# A two-helix minibinder on a bacterial Hsp90 activator-like domain

The surface this binder covers combines a helical stretch, where exposed leucine and serine side chains lie among polar and charged ones, with neighbouring loops and a piece of strand. It belongs to a bacterial protein annotated as containing an activator of Hsp90 ATPase homologue 1/2-like C-terminal domain. The binder is 67 residues long and meets it with two helices. Nothing here has been tested at the bench: all structures and all changes in binding come from computation.

Target sequence: MLTANSDNENTKFEIDWESHLIRLERGFDARPNQVFEAWTQPEHVARWWDPAGQTLAVCEIDLRPGGAFKFTPKGRSNMPFSGMYLEVAPPQRLTFEALGAIGRVFIDELEHGTRLLVEIQCRSTEHLEQFLLSGIDKGTSVTLDNLVHYMRIRSL

Starting binder sequence: QEEMTEEEEEEELFEWLKGQFEAQKEELMDLIRSGDGDNEEKIERLARRLIRLLRVLIRMAIRRAAR

Here is the predicted structure of the unmutated complex.
């Protein structure tokens, strides 16, 4: 292969304490529209979202500005991750609100694949600390690894 | 879907953090049950994180009660 892949082998992780922002970056061999579909179609999200690698018990998506989503892990049905989409701009951008934070997904075309940038915008230093204590940084990194794996399987 | 109030967002965050606490507690118990001596540092780090998360949950509960 001309490159090992256009994917980064690891998720790059950064905390901007002044802006209360968590930033994650990952590369994919897949095309931007394929990455966008993996983030927005329930049959895909259900397969990669859970850090433990299990298929979600509930994966509901109303993909529009103001539309709700709800992801419920198998075996932890009392812990849904839910929120609302704010911007849906296929295949480049997806923005949503959950847990008082704003999630921003940027999907950029590369010569051989896609760059994904995920931002988690918290409202304060306290809110950012709460997210970090929850393990969301590790969980999101693992989840992006699951996504890369899922995308590779689909391409075969 | 309708816009959530600040109180409703705080309640959702509180419940989510409680769930993360329970998940991390179970991870800690699994590490202890494994009996693998290589896990001692992981156990200590996770225990310290759990204590800090519990303090966060207590502060949030106190703020909610004071309301």
């Amino acid at each position: 292969m001309l490159t090992a892949n256009s994917d980064n082998e690891n998720t790059k992780f950064e905390i901007d304490w002044e802006s209360h922002l968590i930033r994650l970056e990952r590369g994919f061999d897949a095309r931007p529209n394929q990455v966008f579909e993996a983030w927005t179609q329930p049959e895909h999200v259900a397969r990669w979202w859970d850090p433990a690698g299990q298929t979600l018990a509930v994966c509901e998506i109303d993909l529009r500005p103001g539309g709700a989503f709800k992801f419920t892990p198998k075996g932890r049905s009392n812990m849904p991750f839910s929120g609302m989409y704010l911007e849906v701009a296929p295949p480049q951008r997806l923005t949503f609100e959950a847990l008082g934070a704003i999630g921003r997904v940027f999907i950029d075309e590369l010569e051989h694949g896609t760059r994904l940038l995920v931002e988690i915008q918290c409202r304060s230093t306290e809110h950012l600390e709460q997210f970090l204590l929850s393990g969301i940084d590790k969980g999101t990194s693992v989840t992006l690894d699951n996504l890369v794996h899922y995308m590779r399987i689909r391409s075969l | 879907q309708e816009e959530m109030t600040e109180e409703e967002e705080e309640e959702e965050l509180f419940e989510w953090l409680k769930g993360q606490f329970e998940a991390q507690k179970e991870e800690l118990m699994d590490l202890i049950r494994s009996g693998d001596g290589d896990n001692e540092e992981k156990i200590e780090r996770l225990a310290r994180r759990l204590i800090r998360l519990l303090r966060v949950l207590i502060r949030m509960a106190i703020r909610r009660a004071a309301r």

At the start, helix 1 of the binder lays Trp16 against the target's Leu99, Ser134 and Ile136, with Leu17 on Gln130 and Gln20 on Ser134. Helix 2 brings Arg49 and Arg52 to the target's Leu133, Val56 to Gln130, and Arg63 into a salt bridge with Glu126. Each variant is compared with the parent sequence, meaning the best design up to that point. All edits are in the binder.

## The backbone at Leu133 and Ser134, and the binder's N-terminal end

The first variant, Q24E, ranks lower than the parent sequence. Gln24, in helix 1, hydrogen-bonds to the backbone of the target's Leu133 and Ser134, whereas glutamate finds no lasting partner. The binder shifts, bringing Leu13 against the target's Leu99 and Gln130 but pulling Leu17 off Gln130 and Gln20 off Ser134. A glutamine amide can donate hydrogen bonds to backbone carbonyls and a carboxylate cannot, which probably explains the loss. Gln24 stays.

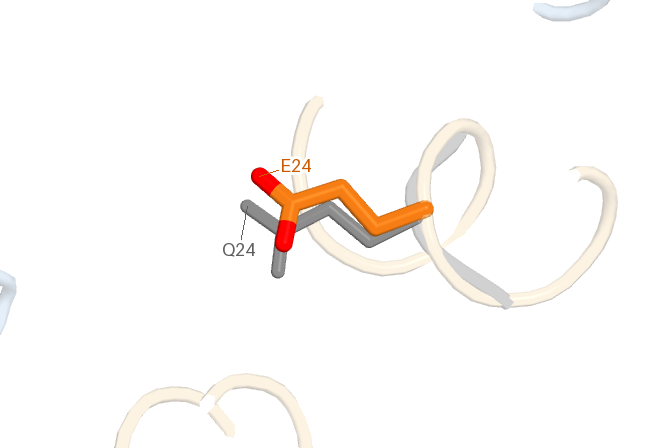
Q24E, with the old binder laid onto the new pose and no target residue near enough to draw; close-ups show old side chains in gray, new ones in orange and target residues in blue. The close-ups each come from a single predicted structure, whose polar contacts are dashed; the discussion ignores those that don't recur across predictions.

With E12S, L17I, Q24N and M60L together, the predicted affinity decreases sharply. The variant cannot be placed reliably on the target, so only the old contacts can be read. The binder's Glu12 grazes Ser82 and Leu99, Leu17 rests on Gln130, and Met60 in helix 2 just reaches that same glutamine. Asparagine keeps the amide at position 24 but is one carbon shorter, and may fall short of the target backbone. Any of the edits could be responsible, and none is kept.

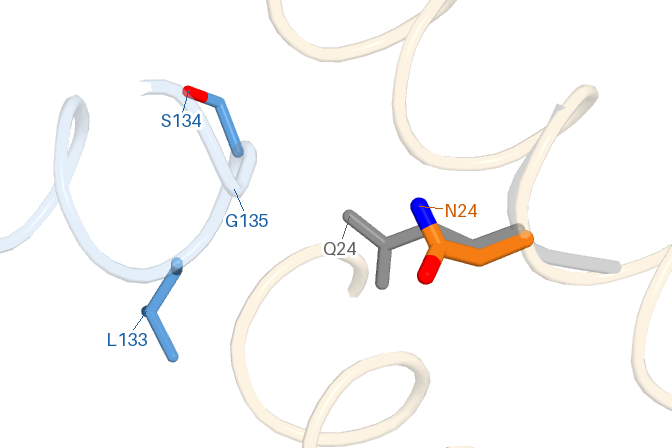
Q24N beside the target's Leu133, Ser134 and Gly135, with the variant laid onto the earlier design's pose.

E7D is predicted to be harmless, though no improvement. Neither acid engages the target from this early position in helix 1, and the charge is the same. The parent sequence keeps Glu7.

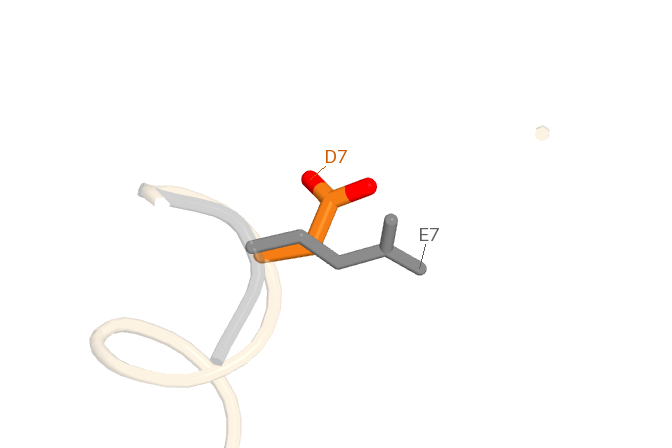
E7D, with no target residue close enough to be drawn.

The modelled interaction gets much weaker when E9Q, L17F, A23N and L53I are combined. In the parent sequence, Glu9 forms a salt bridge with the target's Arg123 while sitting near the like-charged Glu97. Leu17 lies on Gln130, and Ala23 and Leu53 brush Arg76 and Leu133, respectively. The edits remove a charge, add bulk and change side-chain branching all at once. With no trustworthy pose for the variant, these effects cannot be separated, and the set is discarded.

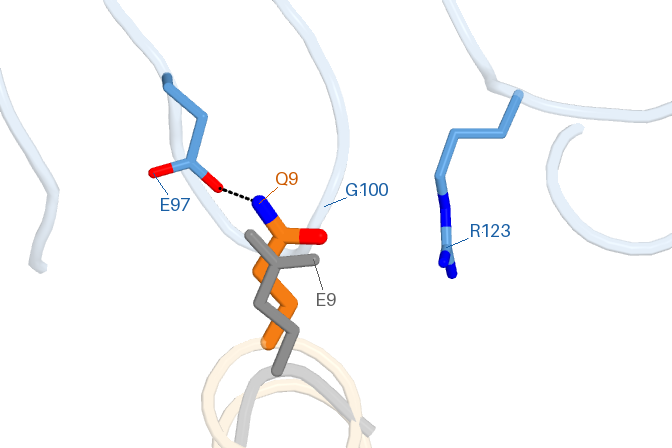
E9Q with the target's Glu97, Gly100 and Arg123.

For Q24F, R49Q, R52F and R63K, the predicted effect is strongly negative. Again the binding geometry is uncertain. Phenylalanine cannot make Gln24's hydrogen bonds, both arginines lying against the target's Leu133 are replaced, and the salt bridge to Glu126 would have to rely on a shorter lysine. Each is a plausible cost, but none is isolated. The parent sequence is unchanged.

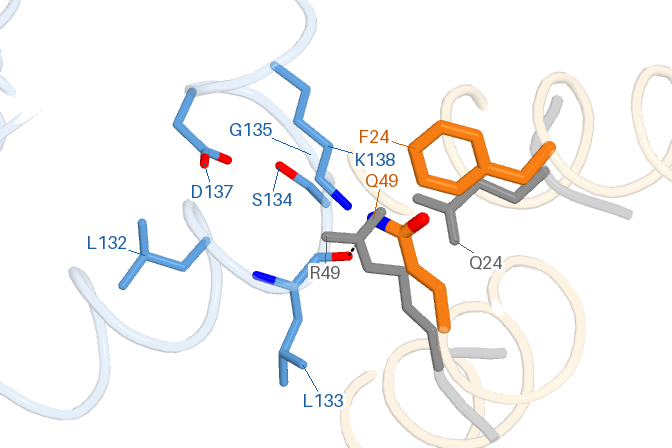
R49Q and Q24F near the target's Leu132, Leu133, Ser134, Gly135, Asp137 and Lys138.

## Helix 1 along Met79, Leu99 and Gly100

Q20K ranks higher. The binder's Gln20 lies against Ser134, and lysine keeps that contact while also reaching the target's Met79 in a neighbouring loop. Lysine offers a long, flexible hydrocarbon stem with a charged tip that can remain in water, and the extra reach probably accounts for the gain. Lys20 enters the parent sequence.

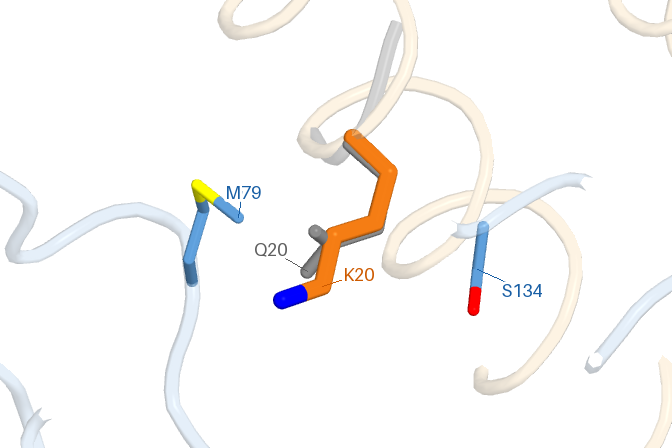
Q20K with the target's Met79 and Ser134.

With E9I, the predicted affinity increases. The binder gives up Glu9's salt bridge to Arg123, but also its awkward closeness to Glu97. Isoleucine settles against the target's Gly100, and the binder's Leu13 now meets Leu99. Glycine has no side chain to cover its backbone, leaving room for a nonpolar group to approach. Better packing and relief of repulsion apparently outweigh the lost ion pair, a reminder to judge a salt bridge together with the charges around it. Ile9 is carried forward.

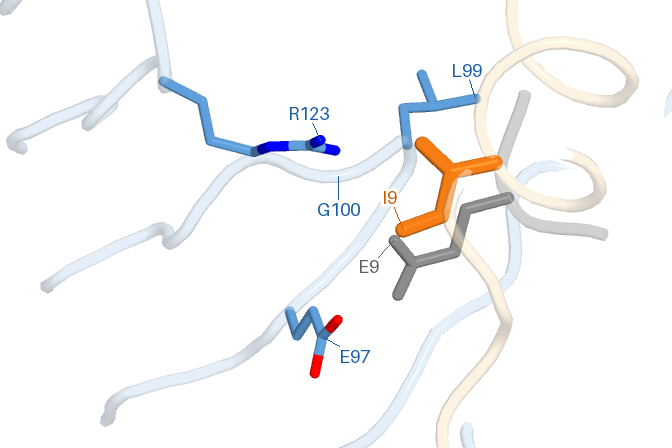
E9I among the target's Glu97, Leu99, Gly100 and Arg123.

K20L is predicted to be very harmful. Leucine still touches the target's Ser134, so the damage shows mainly elsewhere: Gln24 loses its hydrogen bonds to the Leu133 and Ser134 backbone, and Trp16 loses the contact it has by now with Phe131. The binder's Val56 gains contact with Leu133, evidently without compensating. Glutamine and lysine both have unbranched stems and polar ends, so a shorter, forked, wholly nonpolar side chain may seat the helix differently. Lys20 is retained.

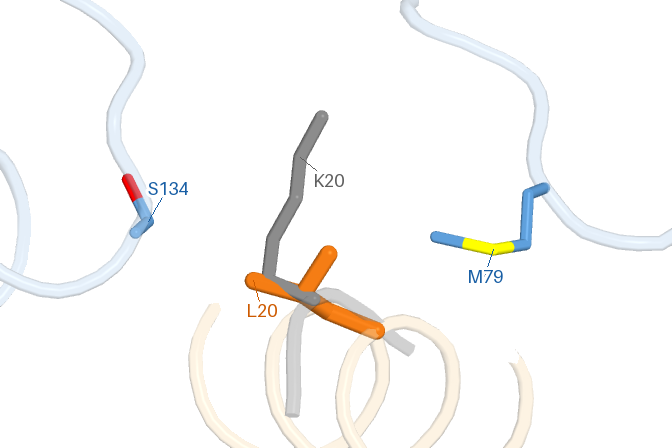
K20L with the target's Met79 and Ser134.

After E12M, the modelled interaction is about as strong as before. The binder's Glu12 now rests against the target's Leu99, and methionine does likewise. The stem of glutamate may already provide what this contact needs, so the parent sequence keeps it.

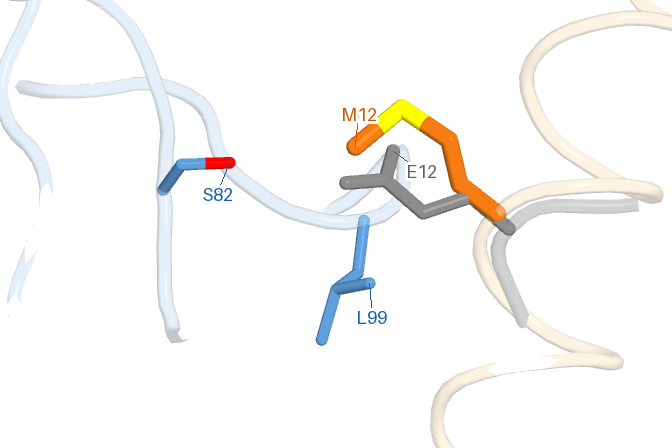
E12M beside the target's Ser82 and Leu99.

The combination of M4P, A23L, A47S and R64I has a positive predicted effect. Position 4, in the N-terminal loop, and positions 47 and 64, in helix 2, form no persistent contact with the target before or after. At position 23, alanine only skims the target's Arg76, while leucine fits against both Arg76 and Met79. That makes A23L the most visible explanation, since leucine suits a methionine and the stem of an arginine. It is not tested alone, however, and the other edits could act through the binder's own fold. All four join the parent sequence.

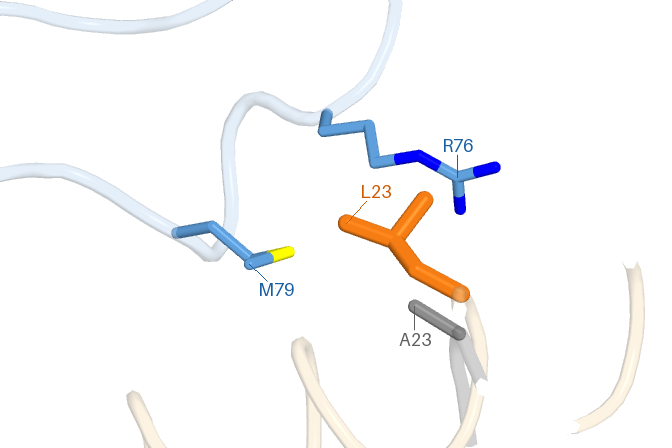
A23L with the target's Arg76 and Met79.

On this new parent sequence, E7D leaves the predicted affinity essentially unchanged. Position 7 still has no regular partner on the target with either side chain, and the edit is not adopted.

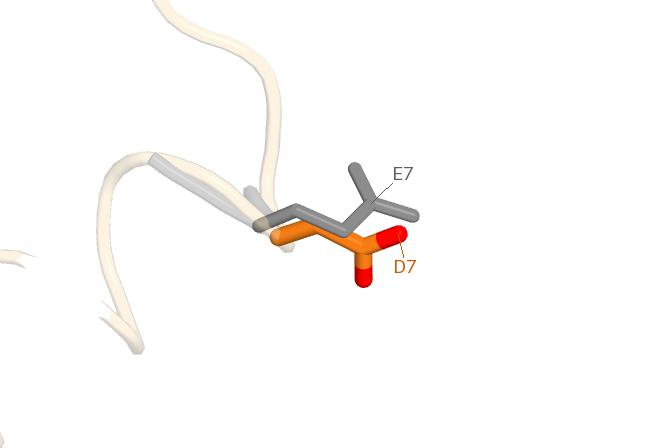
E7D in the updated binder, with no target residue within drawing range.

## Helix 2 and the surface around Leu133

A variant carrying E12R, W16Y, R49V and V56A ranks far lower. It yields no dependable pose, but much is at stake in the old contacts. The binder's Glu12 touches Leu99, and Trp16 spans Leu99, Phe131 and Ser134. Arg49 and Val56 both lie against Leu133, with Arg49 also forming a salt bridge to the target's Asp137. Three edits shrink a contacting side chain and the other reverses a charge. Lost coverage on both helices is a reasonable guess at the cause, and none of the edits is kept.

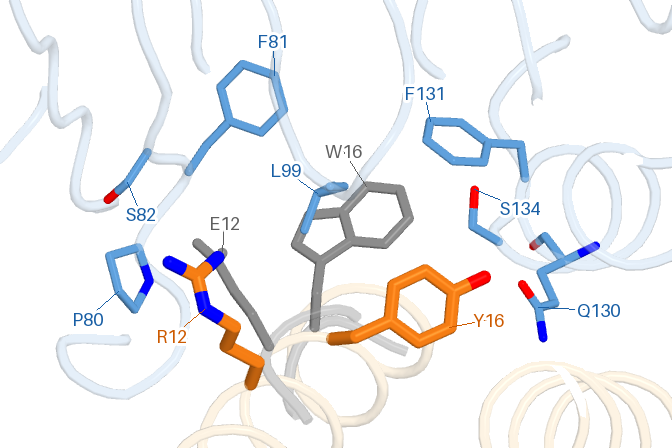
W16Y and E12R, laid onto the earlier design's pose, near the target's Pro80, Phe81, Ser82, Leu99, Gln130, Phe131 and Ser134.

R49H alone makes the modelled interaction much weaker. Arg49 does two jobs, lying along the target's Leu133 and pairing its positive tip with Asp137. Histidine is shorter and mostly uncharged at neutral pH, so it probably cannot do both, although the variant's position is too uncertain to confirm this. Glutamine and valine, tried here in larger sets, also lack that length and charge. Arg49 remains.

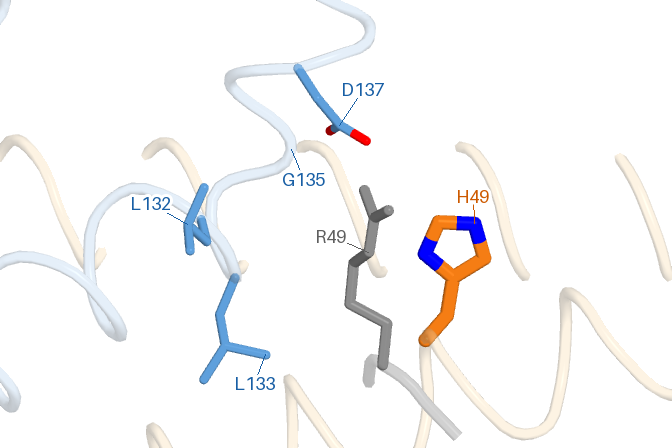
R49H by the target's Leu132, Leu133, Gly135 and Asp137, with the variant laid onto the earlier design's pose.

E44R ranks about level with the parent sequence. Although it reverses a charge on helix 2, neither side chain holds on to the target. Glu44 is left in place.

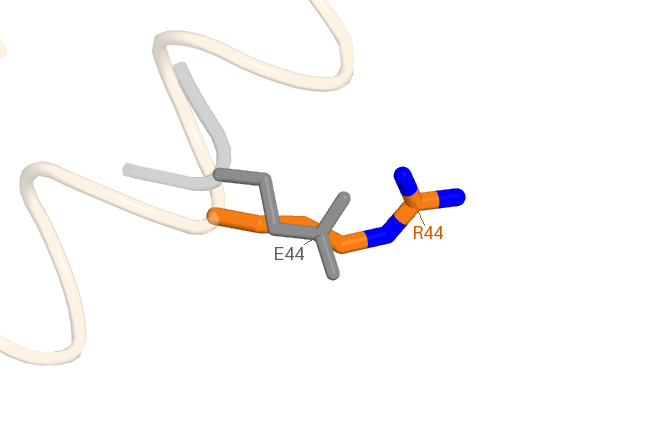
E44R, with no target residue near enough to appear.

For L53I, the predicted affinity decreases steeply. Both isomers touch the target's Leu133, but the surrounding interactions change. The salt bridges from the binder's Glu27 to Lys138 and from Arg49 to Asp137 disappear, and Arg49 instead hydrogen-bonds to the backbone of Leu132. Isoleucine branches closer to the main chain than leucine, which may alter how helix 2 sits and disturb these pairings. The same edit appears in an earlier combination that ranks far lower, and could have contributed there. Leu53 is kept.

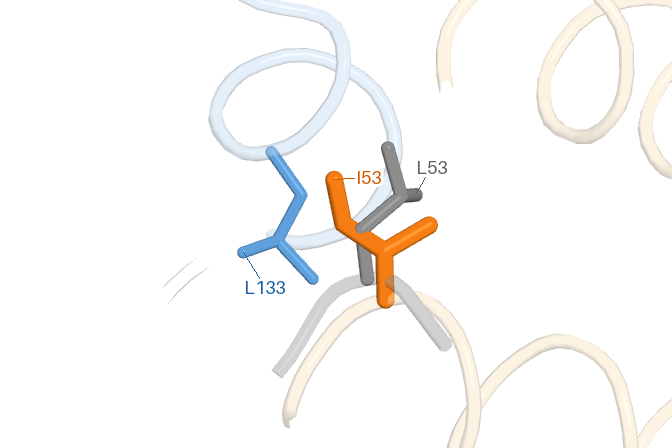
L53I against the target's Leu133.

## The face toward Leu99 and Gln130, and its margins

Applied to the present parent sequence, E12M has a neutral predicted effect. Methionine makes only glancing contact with the target's Leu99, less than glutamate does, while the binder's Leu13 picks up His127. These small changes bring no net gain, and Glu12 stays.

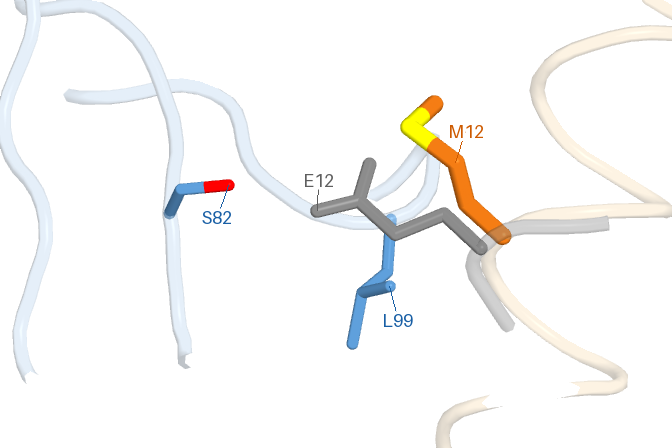
E12M in the updated binder, with the target's Ser82 and Leu99.

Together, L13F, L17M, L53Q and M60R are predicted to be strongly harmful. Phe13 trades the old contact with the target's Leu99 for His127, Gln130 and Phe131. Met17 keeps Gln130 but loses Leu17's contact with Ser134. Gln53 stays against Leu133 and hydrogen-bonds to its backbone, while Arg60 replaces methionine's packing against Gln130 with a hydrogen bond. Elsewhere, Trp16 gains Ile136 and Val56 gains Gln130, but Ile9 leaves Gly100 and Gln24 loses its bond to the Leu133 backbone.

New contacts therefore do not guarantee a better design. They may be poor replacements for those lost, particularly as polar groups must shed water to form hydrogen bonds. No single edit can be blamed, and the set is dropped.

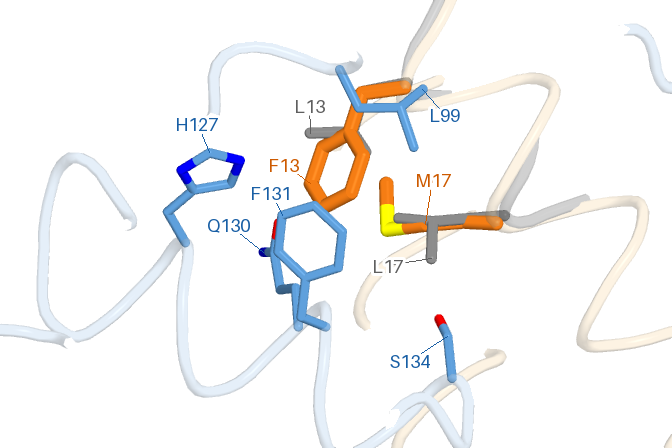
L13F and L17M with the target's Leu99, His127, Gln130, Phe131 and Ser134.

K18V makes no appreciable difference to the modelled interaction. Although position 18 adjoins Leu17 in helix 1, neither lysine nor valine engages the target from there. The parent sequence retains Lys18.

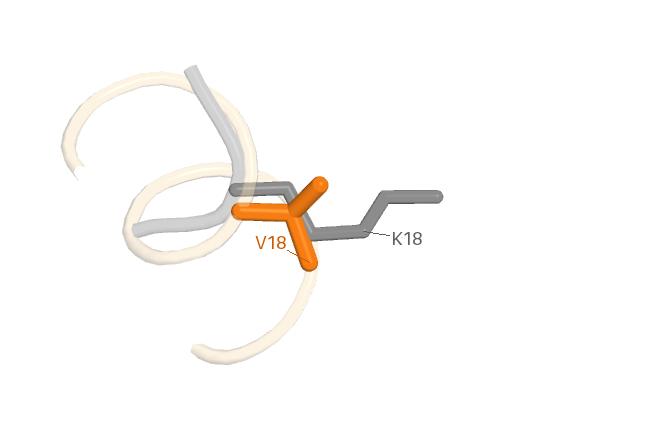
K18V, with no target residue close enough to show.

## The interface as a whole

The best design carries M4P, E9I, Q20K, A23L, A47S and R64I. It ranks far higher than the starting binder, and its interface is predicted with confidence.

Final binder sequence: QEEPTEEEIEEELFEWLKGKFELQKEELMDLIRSGDGDNEEKIERLSRRLIRLLRVLIRMAIRIAAR

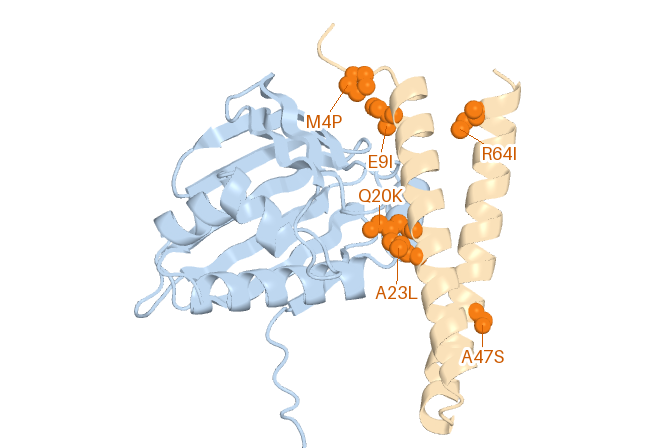
The final complex, with the target in pale blue, the binder in pale orange and the side chains that differ from the start as orange spheres.

On helix 1, the predictions favor nonpolar coverage of the target's Leu99 and Gly100: Ile9 against the glycine, Leu13 against the leucine, and the broad ring of Trp16 reaching from Leu99 to Phe131 and Ser134. Leu17 continues this face over Gln130 and Ser134. Position 20 does best with the long, unbranched lysine spanning Met79 and Ser134, and position 24 with a glutamine that can hydrogen-bond to the target backbone. Leu23 covers Arg76 and Met79, though its support comes only from a combined variant.

On helix 2, the binder's Arg49, Arg52, Leu53 and Val56 surround the target's Leu133, and Met60 rests on Gln130. Single edits support arginine's length and charge at 49, where it also reaches Asp137, and leucine's particular shape at 53. Further salt bridges join the binder's Glu6, Glu26, Glu27 and Arg63 to the target's Arg123, Arg76, Lys138 and Glu126, respectively, although none is tested in isolation.

The predictions argue against glutamate at 9 or 24, leucine at 20, histidine at 49 and isoleucine at 53, while the single edits at 7, 12, 18 and 44 matter little. They favor extending packing at the edges of this site while preserving the hydrogen bonds and close fit around the target's Leu133 and Ser134.